Biochemist: The target is a DUF2147 domain-containing protein from Flavobacteriaceae: MKQLLLTFLCLITLISCAQNNDEIVGTWTVKNQYYEAEYEVVEYKGKFFGKIHYYNDGKNEYKGNNEKKDYFLTDVEKKGKKYINGKMYLPGGSYYEVIFTLKNKDKLEALMTVEGQPYKETWKRKKKK

The starting binder is a nanobody: QVQLVQSGGGLVQAGGSLRLSCAASVRISDLSYMGWYRQAPGKQRELVADITSYGKTNYADSGKGRFTISRDNAKNTVYLQMNRLKPEDTAVYYCHARLRGAAGIEAWGQGTQVTVSS

All the structures and binding effects we discuss are computed, not measured.

Trial 1 makes D30N, T52Q, S53N and G104W, numbering the nanobody sequentially. D30 lies against target L90 and hydrogen-bonds to G92, G93 and S94. T52 contacts target K59, S53 hydrogen-bonds to target N60, and G104 grazes target Y34. Would these mutations disrupt binding?

Structural biologist: Yes, predicted binding is badly disrupted, and no reliable complex emerges. Disturbed hydrogen bonds or tryptophan's bulk could be responsible.

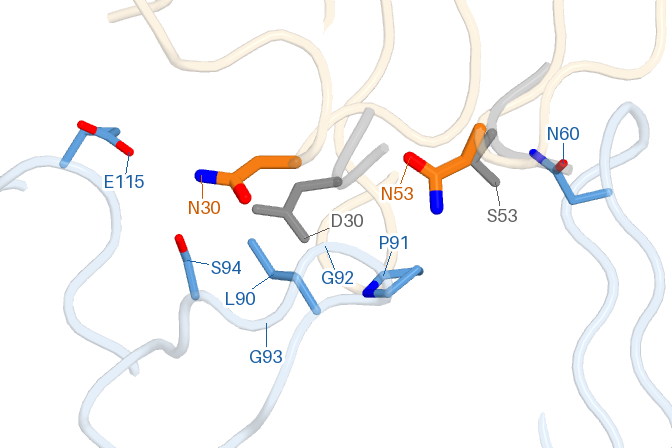
D30N and S53N near target N60, G92 and S94, with old side chains gray, new ones orange and target residues blue. Only one of the repeated predictions is pictured each time, with dashes for its possible hydrogen bonds; the text follows the consensus of the predictions, so the two can differ.

Biochemist: Trial 2 tries S32Y and L99D. S32, in CDR1, hydrogen-bonds to target D57 and N60, while L99, in CDR3, brushes target Y96 and V114. Gain or loss?

Structural biologist: A large predicted loss, with no dependable pose. Tyrosine may not fit serine's niche, and aspartate puts charge beside hydrophobic groups.

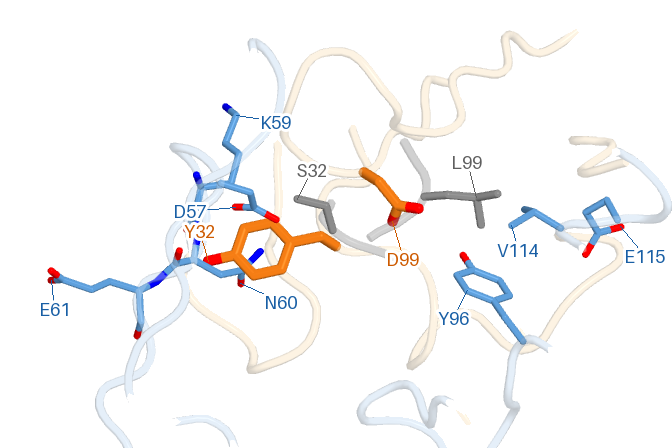
S32Y and L99D overlaid on the earlier pose, near target D57, N60, Y96 and V114.

Biochemist: Trial 3 combines D30N with D50L, R98Y and I105L. Besides D30's hydrogen bonds, this involves D50's salt bridge to target K59, R98's contact with target Y34, and I105's with target V114 and Y119. Does the grip strengthen?

Structural biologist: No, it is predicted to weaken greatly, leaving the placement uncertain. Leucine cannot form that salt bridge, though any of the mutations might contribute.

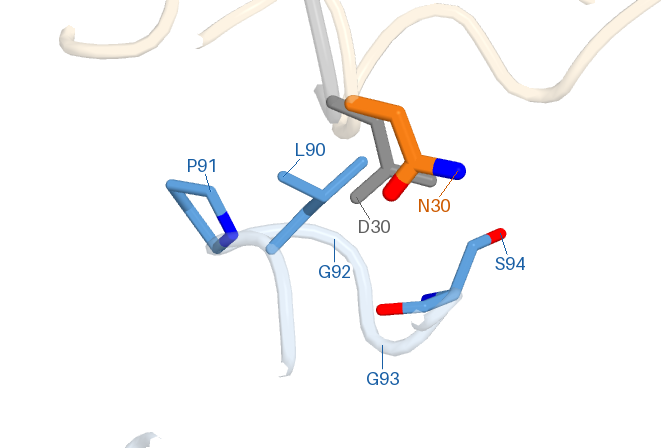
D30N overlaid on the earlier pose, near target L90, G92, G93 and S94.

Biochemist: Trial 4 is R100W, in CDR3. The arginine rests on target Y55 and P91, its backbone hydrogen-bonding to Y96. How does this rank against the starting design?

Structural biologist: The variant is predicted to bind more strongly and becomes the best design so far. Tryptophan keeps target Y55 and P91 and adds N60 and L90, although binder Y54 leaves N60. A broad aromatic ring probably covers this largely hydrophobic patch better than a flexible, charged chain.

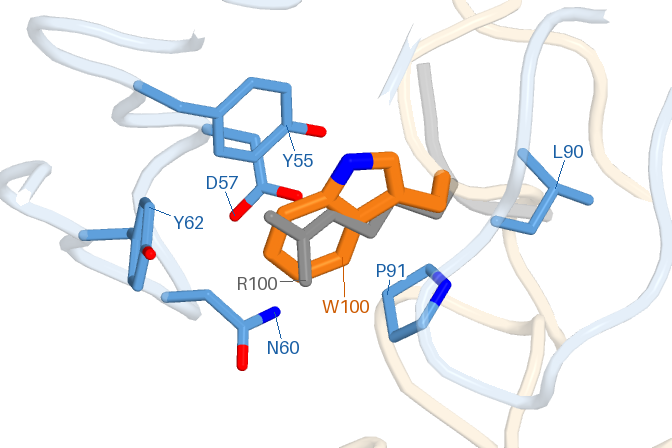
R100W among target Y55, N60, L90 and P91.

Biochemist: Trial 5 adds R27N, S32D, S53G and A103V. R27 hydrogen-bonds to target G92 and S94, and S32 to target D57 and N60. S53 now only skims target N60, and A103 skims target Y34, Y35 and E121. Would binding be disrupted?

Structural biologist: Yes, severely, in the prediction, and the binder finds no settled position. One possible cause is repulsion between the new aspartate and target D57.

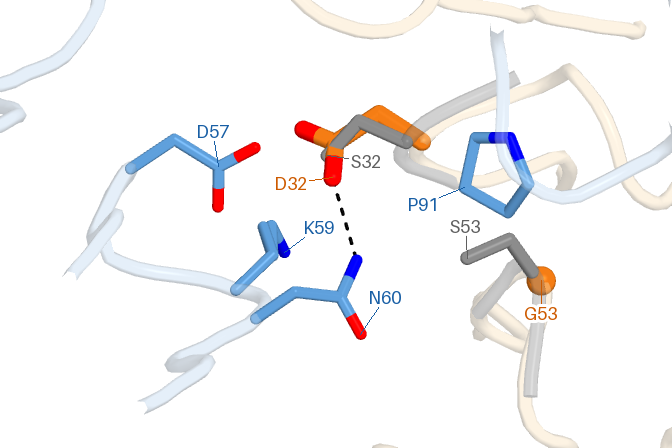
S32D and S53G near target D57, K59 and N60.

Biochemist: Trial 6 pairs D30K with W100V. D30 bonds to the target's G92–S94 stretch, and W100 covers target Y55, N60, L90 and P91. Gain or loss?

Structural biologist: A heavy computed loss, without a trustworthy complex. Lysine cannot accept aspartate's hydrogen bonds, and valine covers far less surface. Either could matter.

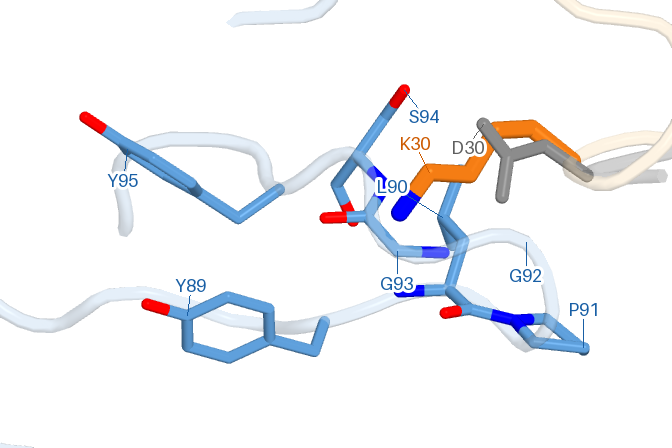
D30K overlaid on the earlier pose, beside target G92, G93 and S94.

Biochemist: Trial 7 makes L31F, S53V, L99Y and A103G. L31 has no lasting target contact, and L99 sits on target Y96. S53 grazes target N60, and A103 grazes target Y34, Y35 and E121. Does the hold tighten?

Structural biologist: Yes, predicted binding strengthens, and all four carry forward. Y99 lies against target V114 and E115, while F31 has no steady contact and V53 and G103 touch only lightly. Binder V2 gains target E115, and binder T52 and Y54 gain N60, though S29 and D30 let go of target G92. Tyrosine's larger surface may help, but the credit belongs to the group.

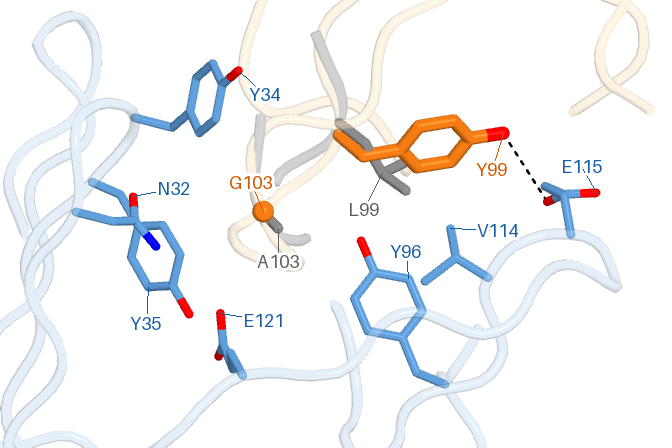
L99Y and A103G near target Y34, Y35, V114, E115 and E121.

Biochemist: Trial 8 brings V53K, N58T, Y99L and G104R. Y99 contacts target V114 and E115, while the others brush target N60, K59 and Y34, respectively. Which ranks higher, this or the best design so far?

Structural biologist: The best design so far, by a wide predicted margin. K53 reaches target P91, T58 still brushes K59, L99 returns to Y96, and R104 leans on Y34. Binder V2, T52 and W100 lose target E115, N60 and L90, respectively. New contacts, including D30's return to target G92, apparently fail to compensate.

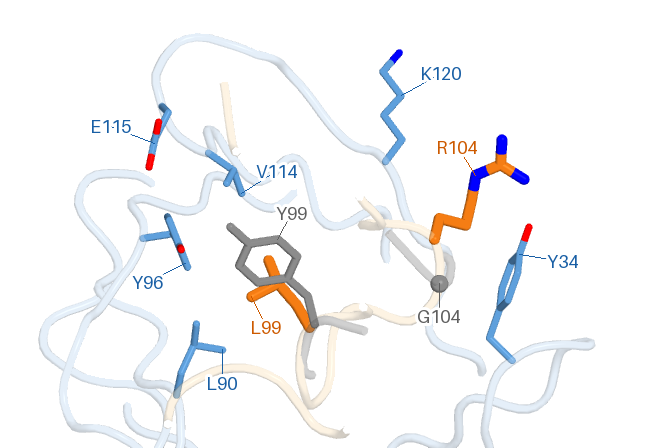
Y99L and G104R near target Y34, Y96, V114 and E115.

Biochemist: Trial 9 is I105L alone, where CDR3 meets target V114 and Y119. Would it disrupt binding?

Structural biologist: No, predicted binding looks undisturbed, and we keep isoleucine. Leucine, similarly sized and hydrophobic, touches the same residues. Small gains elsewhere may be offset by binder D30 approaching the like-charged target E115.

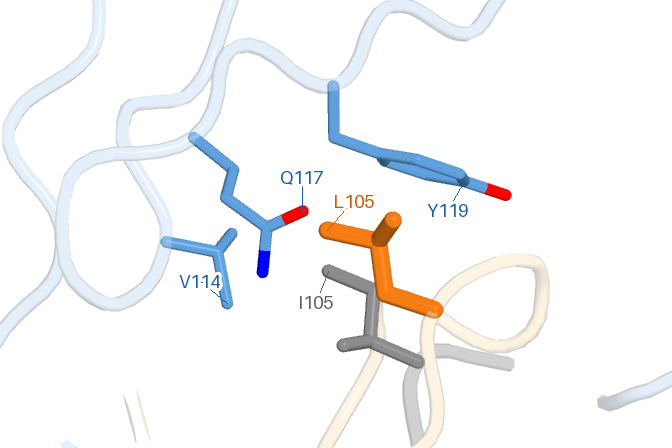
I105L beside target V114 and Y119.

Biochemist: Trial 10 is N58D, in CDR2, where asparagine just reaches target K59. Gain or loss?

Structural biologist: Neither, by the prediction, so N58 stays. Aspartate forms a salt bridge with target K59, but the cost of shedding water may cancel the attraction.

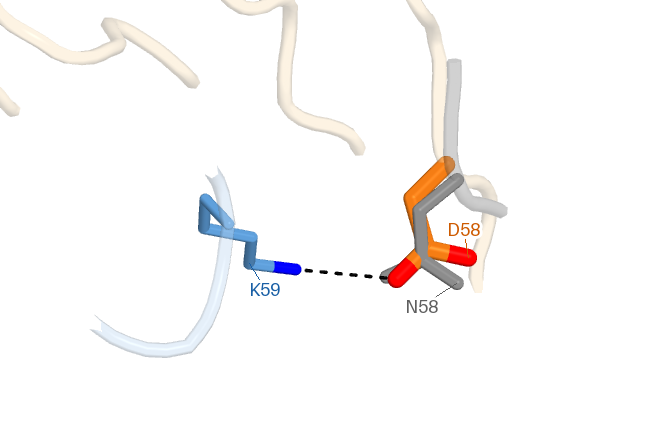
N58D beside target K59.

Biochemist: Trial 11 makes S32Y, Y33Q, Y54H and G101F. S32 hydrogen-bonds to target D57 and N60, Y33 and Y54 rest on target K59 and N60, respectively, and G101's backbone bonds to target Y55. Does binding strengthen?

Structural biologist: No, it is modelled as much weaker, with no credible pose. Rings replacing serine and glycine may crowd the interface, though these mutations cannot be separated.

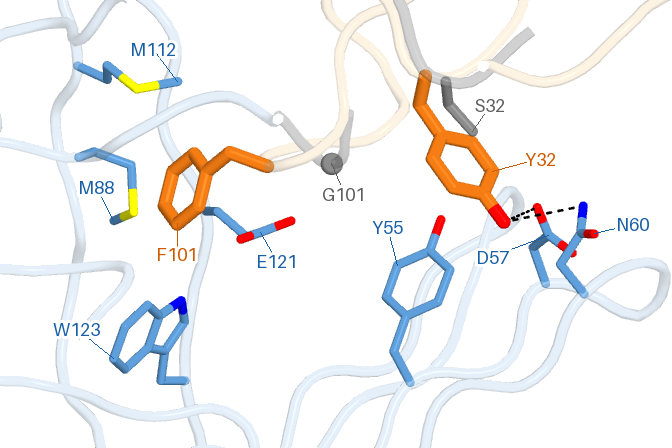
G101F and S32Y near target Y55, D57, N60 and M112.

Biochemist: Trial 12 is S29R, in CDR1, where serine only skims target G92. Does this or the best design so far bind more strongly?

Structural biologist: They look equivalent in the prediction, and serine stays. Arginine hydrogen-bonds to target G92's backbone, but restraining such a flexible chain may cost what the bond earns.

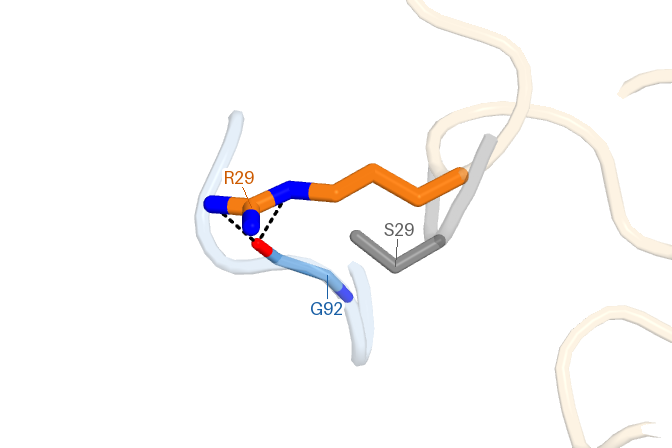
S29R beside target G92.

Biochemist: Trial 13 combines V53L and I105P. V53 grazes target N60, and I105 rests on target V114 and Y119. Would they disrupt binding?

Structural biologist: No, they enhance predicted binding, and both are kept. L53 reaches target P91 and P105 retains V114 and Y119, while binder Y54 slips off N60. Leucine may add hydrophobic contact and proline may stiffen CDR3, but neither is tested alone.

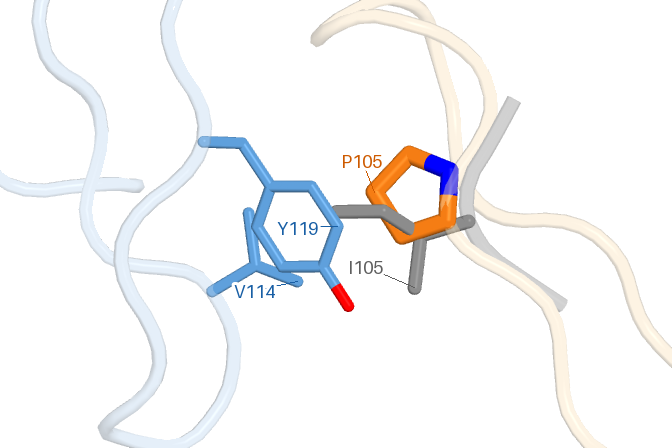
I105P against target V114 and Y119.

Biochemist: Trial 14 makes G101P and G104Q in CDR3. G101's backbone hydrogen-bonds to target Y55, and G104 brushes target Y34. Gain or loss?

Structural biologist: A large predicted loss. P101 contacts target Y35 and Y55 without that hydrogen bond, and Q104 meets target Y96 and M112. Binder W100 loses target N60, and A102 loses M112, although S29 and D30 regain G92. The loop may depend on backbone shapes that glycine allows.

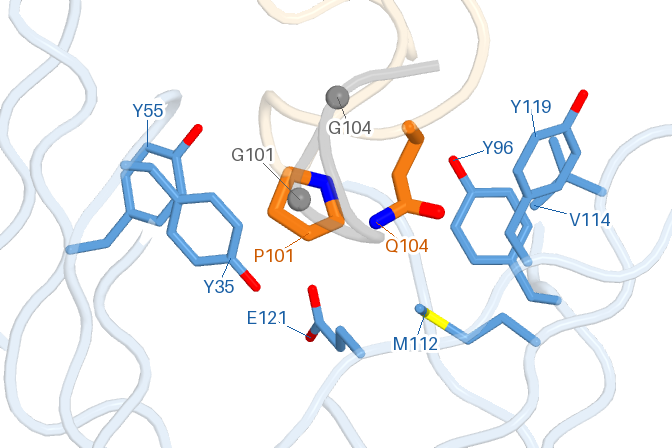
G101P and G104Q near target Y35, Y55, Y96 and M112.

Biochemist: Trial 15 makes S32H, T52W, Y54Q and W100F. S32 bonds to target D57 and N60, T52 contacts target K59 and N60, Y54 skims target N60 and P91, and W100 spans the target's Y55–P91 patch. How does it rank?

Structural biologist: The best design so far is predicted to bind far more strongly, and the variant's position is unresolved. Crowding around target N60 and a smaller ring at binder position 100 are both plausible causes.

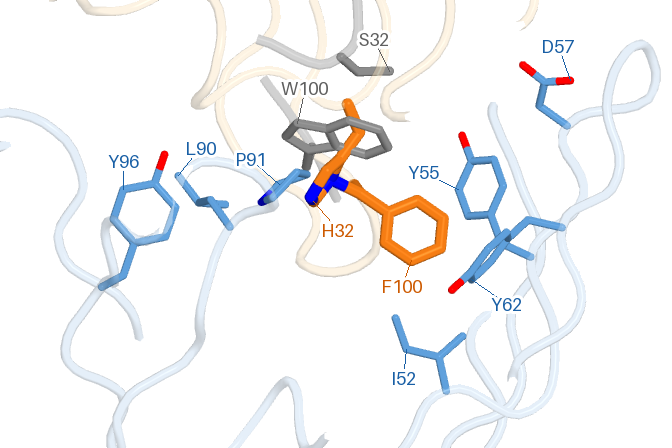
W100F and S32H near target Y55, D57, L90 and P91.

Biochemist: Which design is best overall?

Structural biologist: Trial 13's, carrying L31F, S53L, L99Y, R100W, A103G and I105P. Its interface is modelled confidently, and its predicted binding far exceeds the start's.

Its sequence is: QVQLVQSGGGLVQAGGSLRLSCAASVRISDFSYMGWYRQAPGKQRELVADITLYGKTNYADSGKGRFTISRDNAKNTVYLQMNRLKPEDTAVYYCHARYWGAGGPEAWGQGTQVTVSS

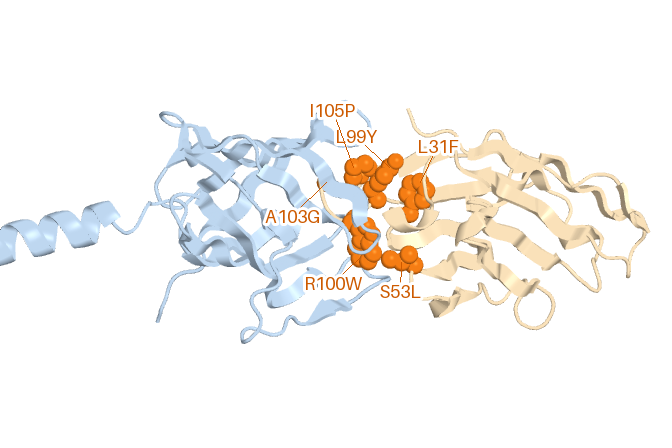
The final complex, with the target pale blue, the binder pale orange and mutated side chains as orange spheres.

Biochemist: What does this target want from a binder?

Structural biologist: The predictions favor tryptophan at binder position 100, over target Y55, L90 and P91, the only improvement isolated by a single mutation. They also favor, as parts of groups, Y99 against target V114 and E115, L53 against target P91, and hydrophobic P105 against target V114 and Y119.

The polar contacts to preserve are binder R27 and D30 with target S94, S32 with target D57 and N60, and D50 with target K59. Glycines at binder positions 101 and 103 offer backbone bonds to target Y55 and E121.

The predictions discourage replacing binder D30, S32, W100, G101 or G104, though those setbacks all involve several mutations together. An extra salt bridge or hydrogen bond from binder position 58 or 29 brings no clear predicted gain.